How does an antibody grip a surface built largely from loops, where glycines and alanines offer little beyond backbone, and aromatic rings lie close to acidic side chains? That is the problem posed by this site on a non-heme iron oxygenase ferredoxin subunit from Nitrososphaerota. Every structure and binding change here is a computed prediction, not an observation.

The target sequence: MGKIFAGSASDFPEGSINQVTLDGRDIAIVNINGKYYAVDDTCTHAGASLAEGKIDGDNLVCGWHGAEFDCTTGKLAKFPAPIRDLTPYTIHEEDGNIYVEVL

The starting antibody Fv: VH: QVQLVESGGGVVQPGRSLRLSCAASGFDFWSDIDHWVRQAPGKGLEWVAVIIYVVDKKYSVDSVKGRFTISRDNSKNTLFLQMNSLRAEDTAVYYCAKDNVLPPPGGEYIVWGQGTTVTVSS VL: QSVLTQPPSVSAAPGQKVTISCSGSSSNVRIFFASWYQQLPGTAPKLLIYDSSIRPSGIPDRFSGSKSGTSTTLGITGLQTGDEADYYCGTIKRKRSRYVFGGGTKLTVL

Numbering runs sequentially along each chain. Binder residues carry VH or VL, and unprefixed residues belong to the target.

At the start, VH Ile52 grazes Gly63, VH Val55 rests against Gly53, Lys54 and Gly63, and VL Ser97 lies against Trp64 and hydrogen-bonds to it. Do VH I52Y, VH V55W and VL S97I together strengthen the hold? No, predicted binding gets far weaker. No reliable pose emerges, so we can only suspect crowding by two large rings, or loss of the serine hydroxyl.

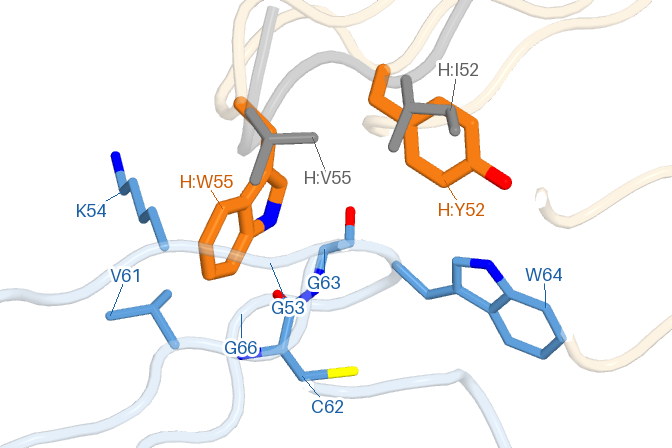
VH V55W and I52Y overlaid on the earlier pose near Gly53, Lys54 and Gly63, with old side chains gray, new ones orange and target residues blue. These views use one predicted model apiece and draw its polar contacts as dashes; the description keeps to bonds found in a majority of the models.

VH Asp99 brushes His65, VL Lys95 hydrogen-bonds to Gln19, and the VL Arg96 backbone bonds to Glu52. What should we expect from VH D99L with VL K95D and R96Y? Binding is predicted to suffer greatly. The variant cannot be placed confidently, but trading away positive charge near an acidic surface may contribute.

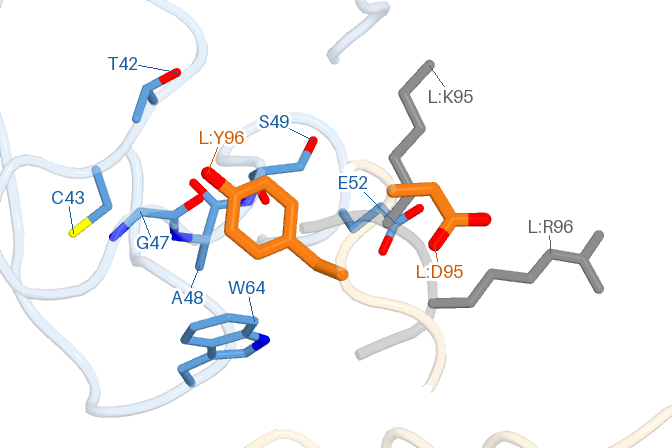
VL R96Y and K95D overlaid on the earlier pose near Ser49, Glu52 and Trp64.

VL Arg30 touches Ala46, Gly47 and Trp64, and VL Lys95 reaches Gln19. VL Arg94 forms salt bridges with Asp26 and Asp41 and hydrogen bonds with Thr42, Gly47 and Ser49. Would VL R30Y, R94H and K95Q leave binding unaffected? No, modelled binding drops. Losing the salt bridges is a plausible cause, though three mutations and an uncertain pose leave that open.

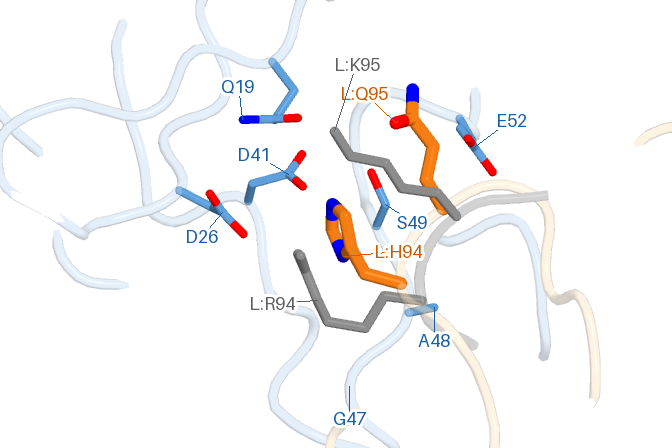
VL R94H and K95Q overlaid on the earlier pose near Gln19, Asp26 and Asp41.

Return to VL Ser97 and its hydrogen bond to Trp64. Does VL S97N alone match, exceed or fall short of the starting design? It falls short in the prediction, with no dependable pose. Asparagine can also hydrogen-bond, so serine's small size or geometry may matter.

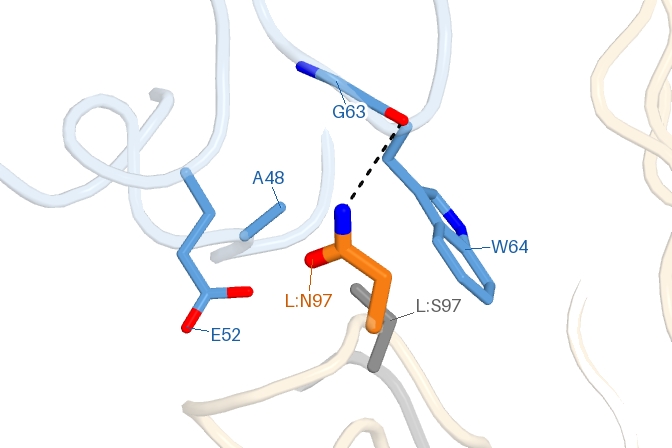
VL S97N beside Glu52, Gly63 and Trp64.

VH Ile52 only skims Gly63. Does VH I52L, which merely moves a methyl branch, tighten the grip? Yes, predicted binding is far stronger, and this variant becomes the working design. The leucine lightly touches both Gly63 and Trp64, while VH Lys57 gains a hydrogen bond to the Glu52 backbone. Branching farther from the main chain may let this CDR-H2 loop settle better.

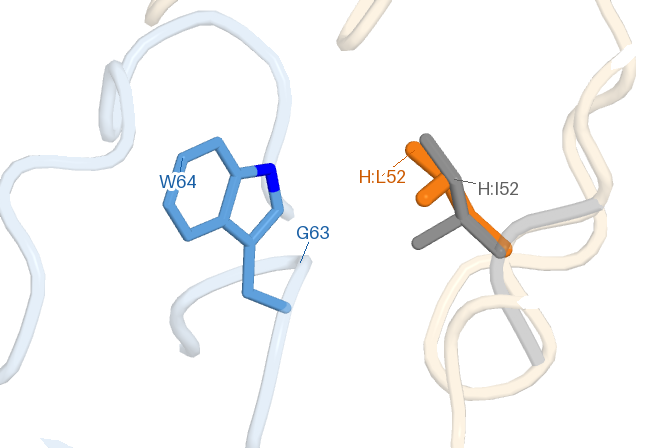
VH I52L beside Gly63 and Trp64.

VL Phe33 has no consistent target contact. How should VL F33Y compare with the working design? Expected binding is comparable, and the mutation is not kept. The tyrosine meets Ala46, apparently too modest a contact to matter.

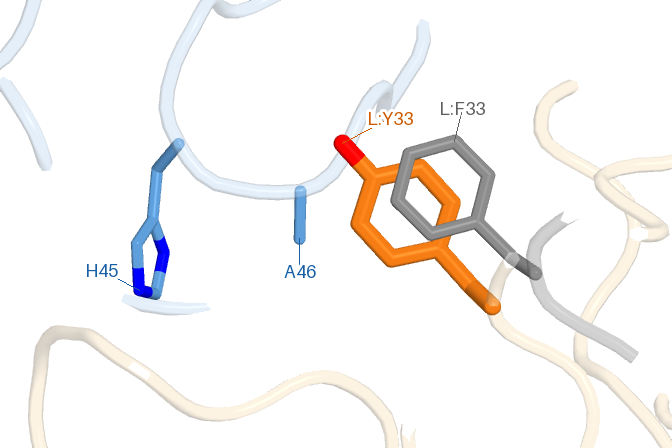
VL F33Y beside His45 and Ala46.

VH Ile33 leans on Trp64, while VL Phe33 and VL Arg98 lack steady partners. Would VH I33V with VL F33Y and R98E leave binding unchanged? Yes, essentially, by the prediction, so the working design stays. The valine contacts Trp64 and His65, and the tyrosine lies against Thr42 and His45 through Gly47 while bonding to Arg84. Losses may offset these gains, including the bridge from VL Arg94 to Asp41.

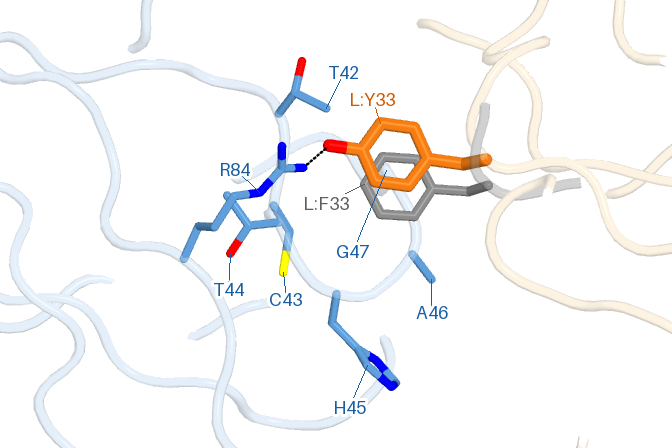
VL F33Y near Thr42, His45, Ala46 and Arg84, with the earlier binder overlaid on the new pose.

VH Asp32 grazes Trp64 and His65, VH Val54 contacts Lys54 and Gly63, and VL Arg94 bridges the two target aspartates. Do VH D32N, VH V54A and VL R94S together equal, beat or trail the working design? They trail it in computed binding. The asparagine brushes only Trp64, the alanine loses Gly63, and the serine keeps just the bond to the Gly47 backbone. The missing salt bridges are the likeliest cause, though not isolated.

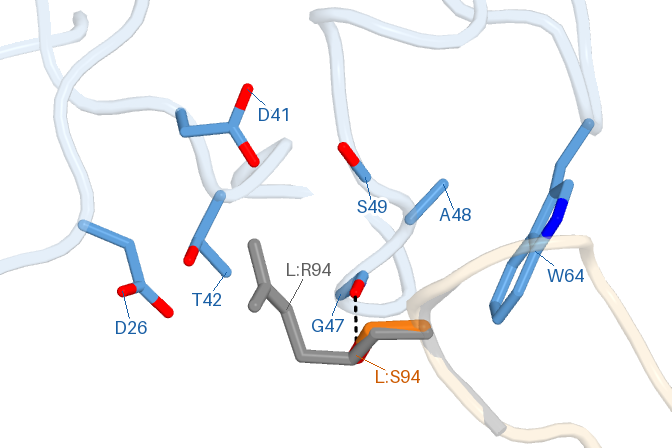
VL R94S beside Asp26, Asp41, Thr42 and Gly47.

Does lengthening VH Asp32, at the fringe of Trp64 and His65, strengthen binding in the variant VH D32E? No, predicted binding stays roughly level, and aspartate remains. The glutamate only skims Trp64, apparently finding no partner for its charge.

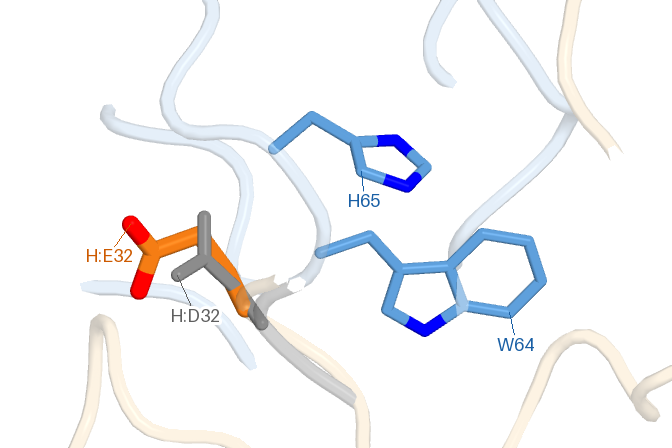
VH D32E beside Trp64 and His65.

VH Trp30 lies against His65 and Phe79. What outcome would you expect for VH W30T? Modelled binding is comparable, and tryptophan stays. The threonine makes no lasting contact, but VH Lys57 gains a hydrogen bond to the Gly53 backbone and VH Tyr59 one to Glu52, which may compensate.

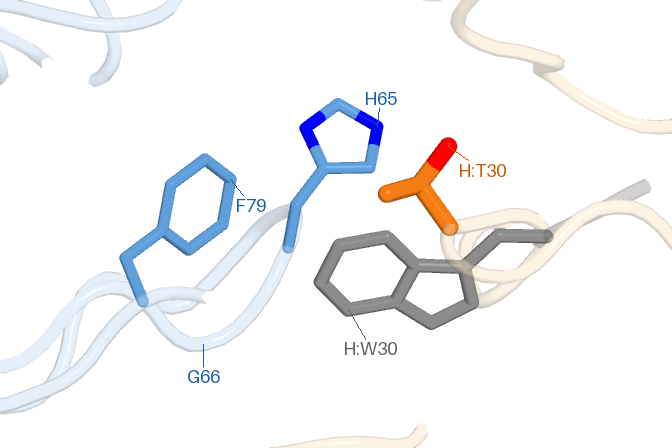
VH W30T beside His65, Gly66 and Phe79.

VH Pro105 and VL Arg98 have no steady contacts, and VH Glu108 brushes Ala46, Trp64 and His65. Is binding indifferent to VH P105S, VH E108D and VL R98E together? No, it is predicted to rise, and all three enter the working design. The serine grazes His45, neither new acid engages the target, and a few contacts elsewhere disappear. The contacts do not explain this gain, and no single mutation can claim it.

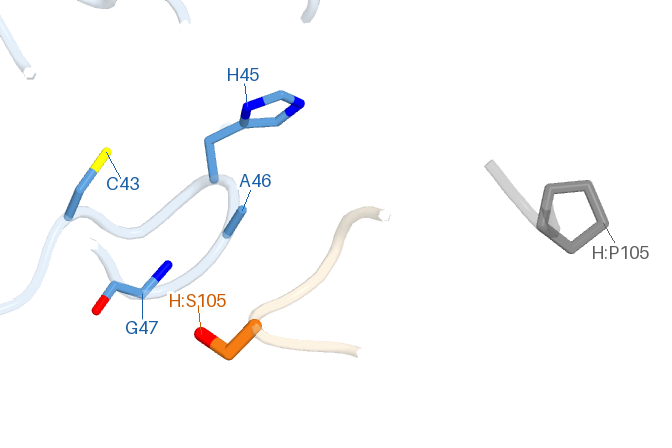
VH P105S near His45 and Ala46, with the earlier binder overlaid on the new pose.

VH Tyr59 skims Glu52, VH Gly106 skims Ala46, and VL Arg94 still holds Asp26 and Asp41. Does a variant with VH Y59F, VH G106D and VL R94G retain, surpass or fall below the working design's binding? It is predicted to fall below. The phenylalanine still skims Glu52, the aspartate finds no partner, and the glycine makes only a backbone bond to Gln19 in a shifted pose. Removing the arginine is again the leading suspect.

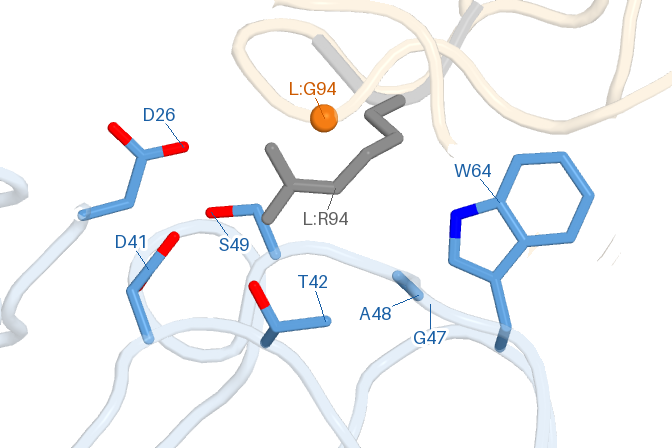
VL R94G beside Asp26, Asp41, Thr42 and Gly47.

VH Val101 sits against His65. Does the extra carbon of VH V101I improve the hold? No, computed binding weakens. The isoleucine reaches Phe79 as well, but the pose shifts and VL Arg94 loses its bonds to Asp41, Thr42 and Gly47. The added packing seems a poor trade for that polar network.

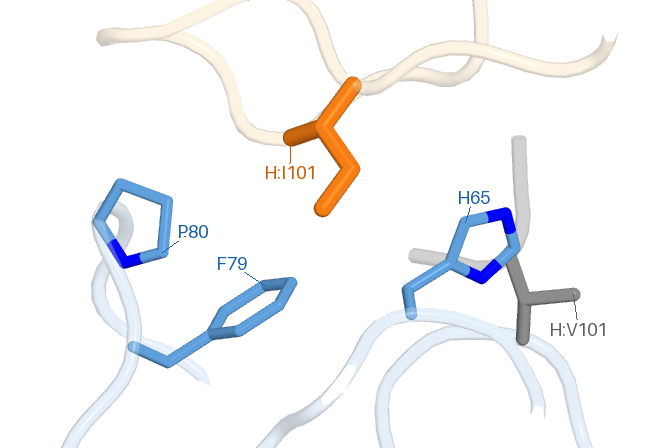
VH V101I near His65, Phe79 and Pro80, with the earlier binder overlaid on the new pose.

VH Val55 covers Gly53, Lys54 and Gly63, while VH Pro103 brushes His45 and VH Gly106 brushes Ala46. What should follow from VH V55I, P103Q and G106S? Binding is predicted to be impaired. The isoleucine keeps the same partners, and the other two positions lose their light contacts. Replacing proline and glycine may disturb the shape of CDR-H3, although the larger isoleucine could also contribute.

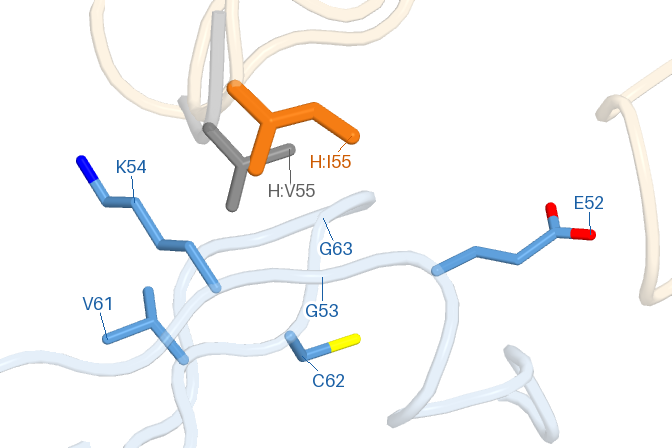
VH V55I beside Gly53, Lys54 and Gly63.

VH Ile33 still rests on Trp64. Would VH I33V, now by itself, leave binding untouched? No, predicted binding drops. The valine contacts Trp64 and His65, but the binder shifts, probably at the cost seen before, since VL Arg94 loses the same three bonds. The earlier neutral result came with different residues elsewhere, so it need not carry over.

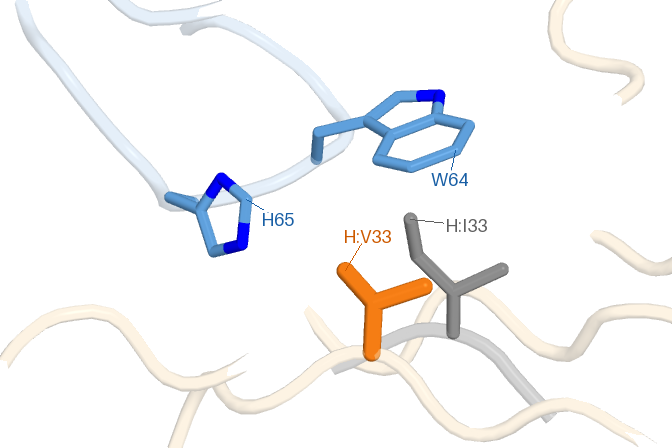
VH I33V beside Trp64 and His65.

VH Ser105 just reaches His45. Does VH S105L match, exceed or fall short of the working design? It falls short in the model. The leucine finds no stable contact, the pose moves, and VL Arg94 again gives up its bonds to Asp41, Thr42 and Gly47. A bulky hydrophobic group here may reposition the loop without gaining any packing.

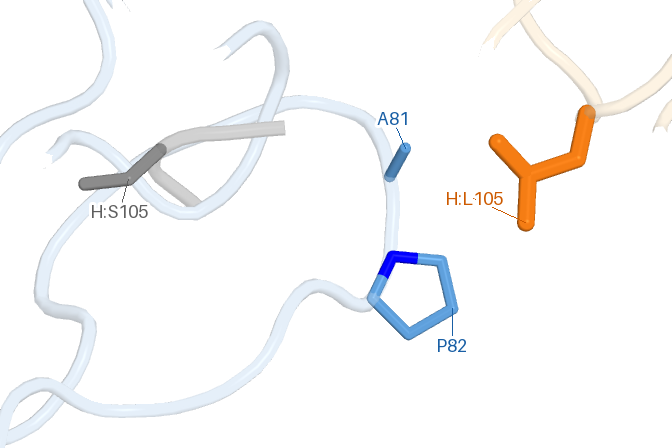
VH S105L near Ala81 and Pro82, with the earlier binder overlaid on the new pose.

The best design overall therefore carries VH I52L, P105S and E108D with VL R98E. It is predicted to bind far better than the start, with moderate confidence in the modelled interface.

Its sequence: VH: QVQLVESGGGVVQPGRSLRLSCAASGFDFWSDIDHWVRQAPGKGLEWVAVILYVVDKKYSVDSVKGRFTISRDNSKNTLFLQMNSLRAEDTAVYYCAKDNVLPPSGGDYIVWGQGTTVTVSS VL: QSVLTQPPSVSAAPGQKVTISCSGSSSNVRIFFASWYQQLPGTAPKLLIYDSSIRPSGIPDRFSGSKSGTSTTLGITGLQTGDEADYYCGTIKRKRSEYVFGGGTKLTVL

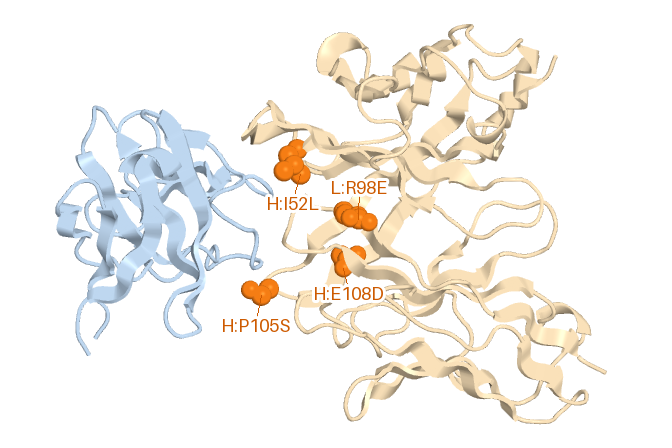
The final complex, with the target pale blue, the binder pale orange and side chains that differ from the start as orange spheres.

What, then, does this target want? The predictions favor arginine at VL 94, joining Asp26, Asp41, Thr42 and the Gly47 backbone, supported by hydrogen bonds from VL Lys95 to Gln19 and from the VL Arg96 backbone to Glu52. Around Trp64 they favor aliphatic packing from VH Ile33, VH Leu52 and VL Ile92, plus the small hydroxyl of VL Ser97. Compact valines at VH 54, 55 and 101 cover the glycine-rich surface and His65, while VH Lys57 reaches Glu52 and Gly53.

The predictions tolerate some change at VH 30, VH 32 and VL 33. They disfavor stripping positive charge from VL 94 through 96, enlarging VL Ser97, and any added bulk or packing that pulls VL Arg94 from its partners.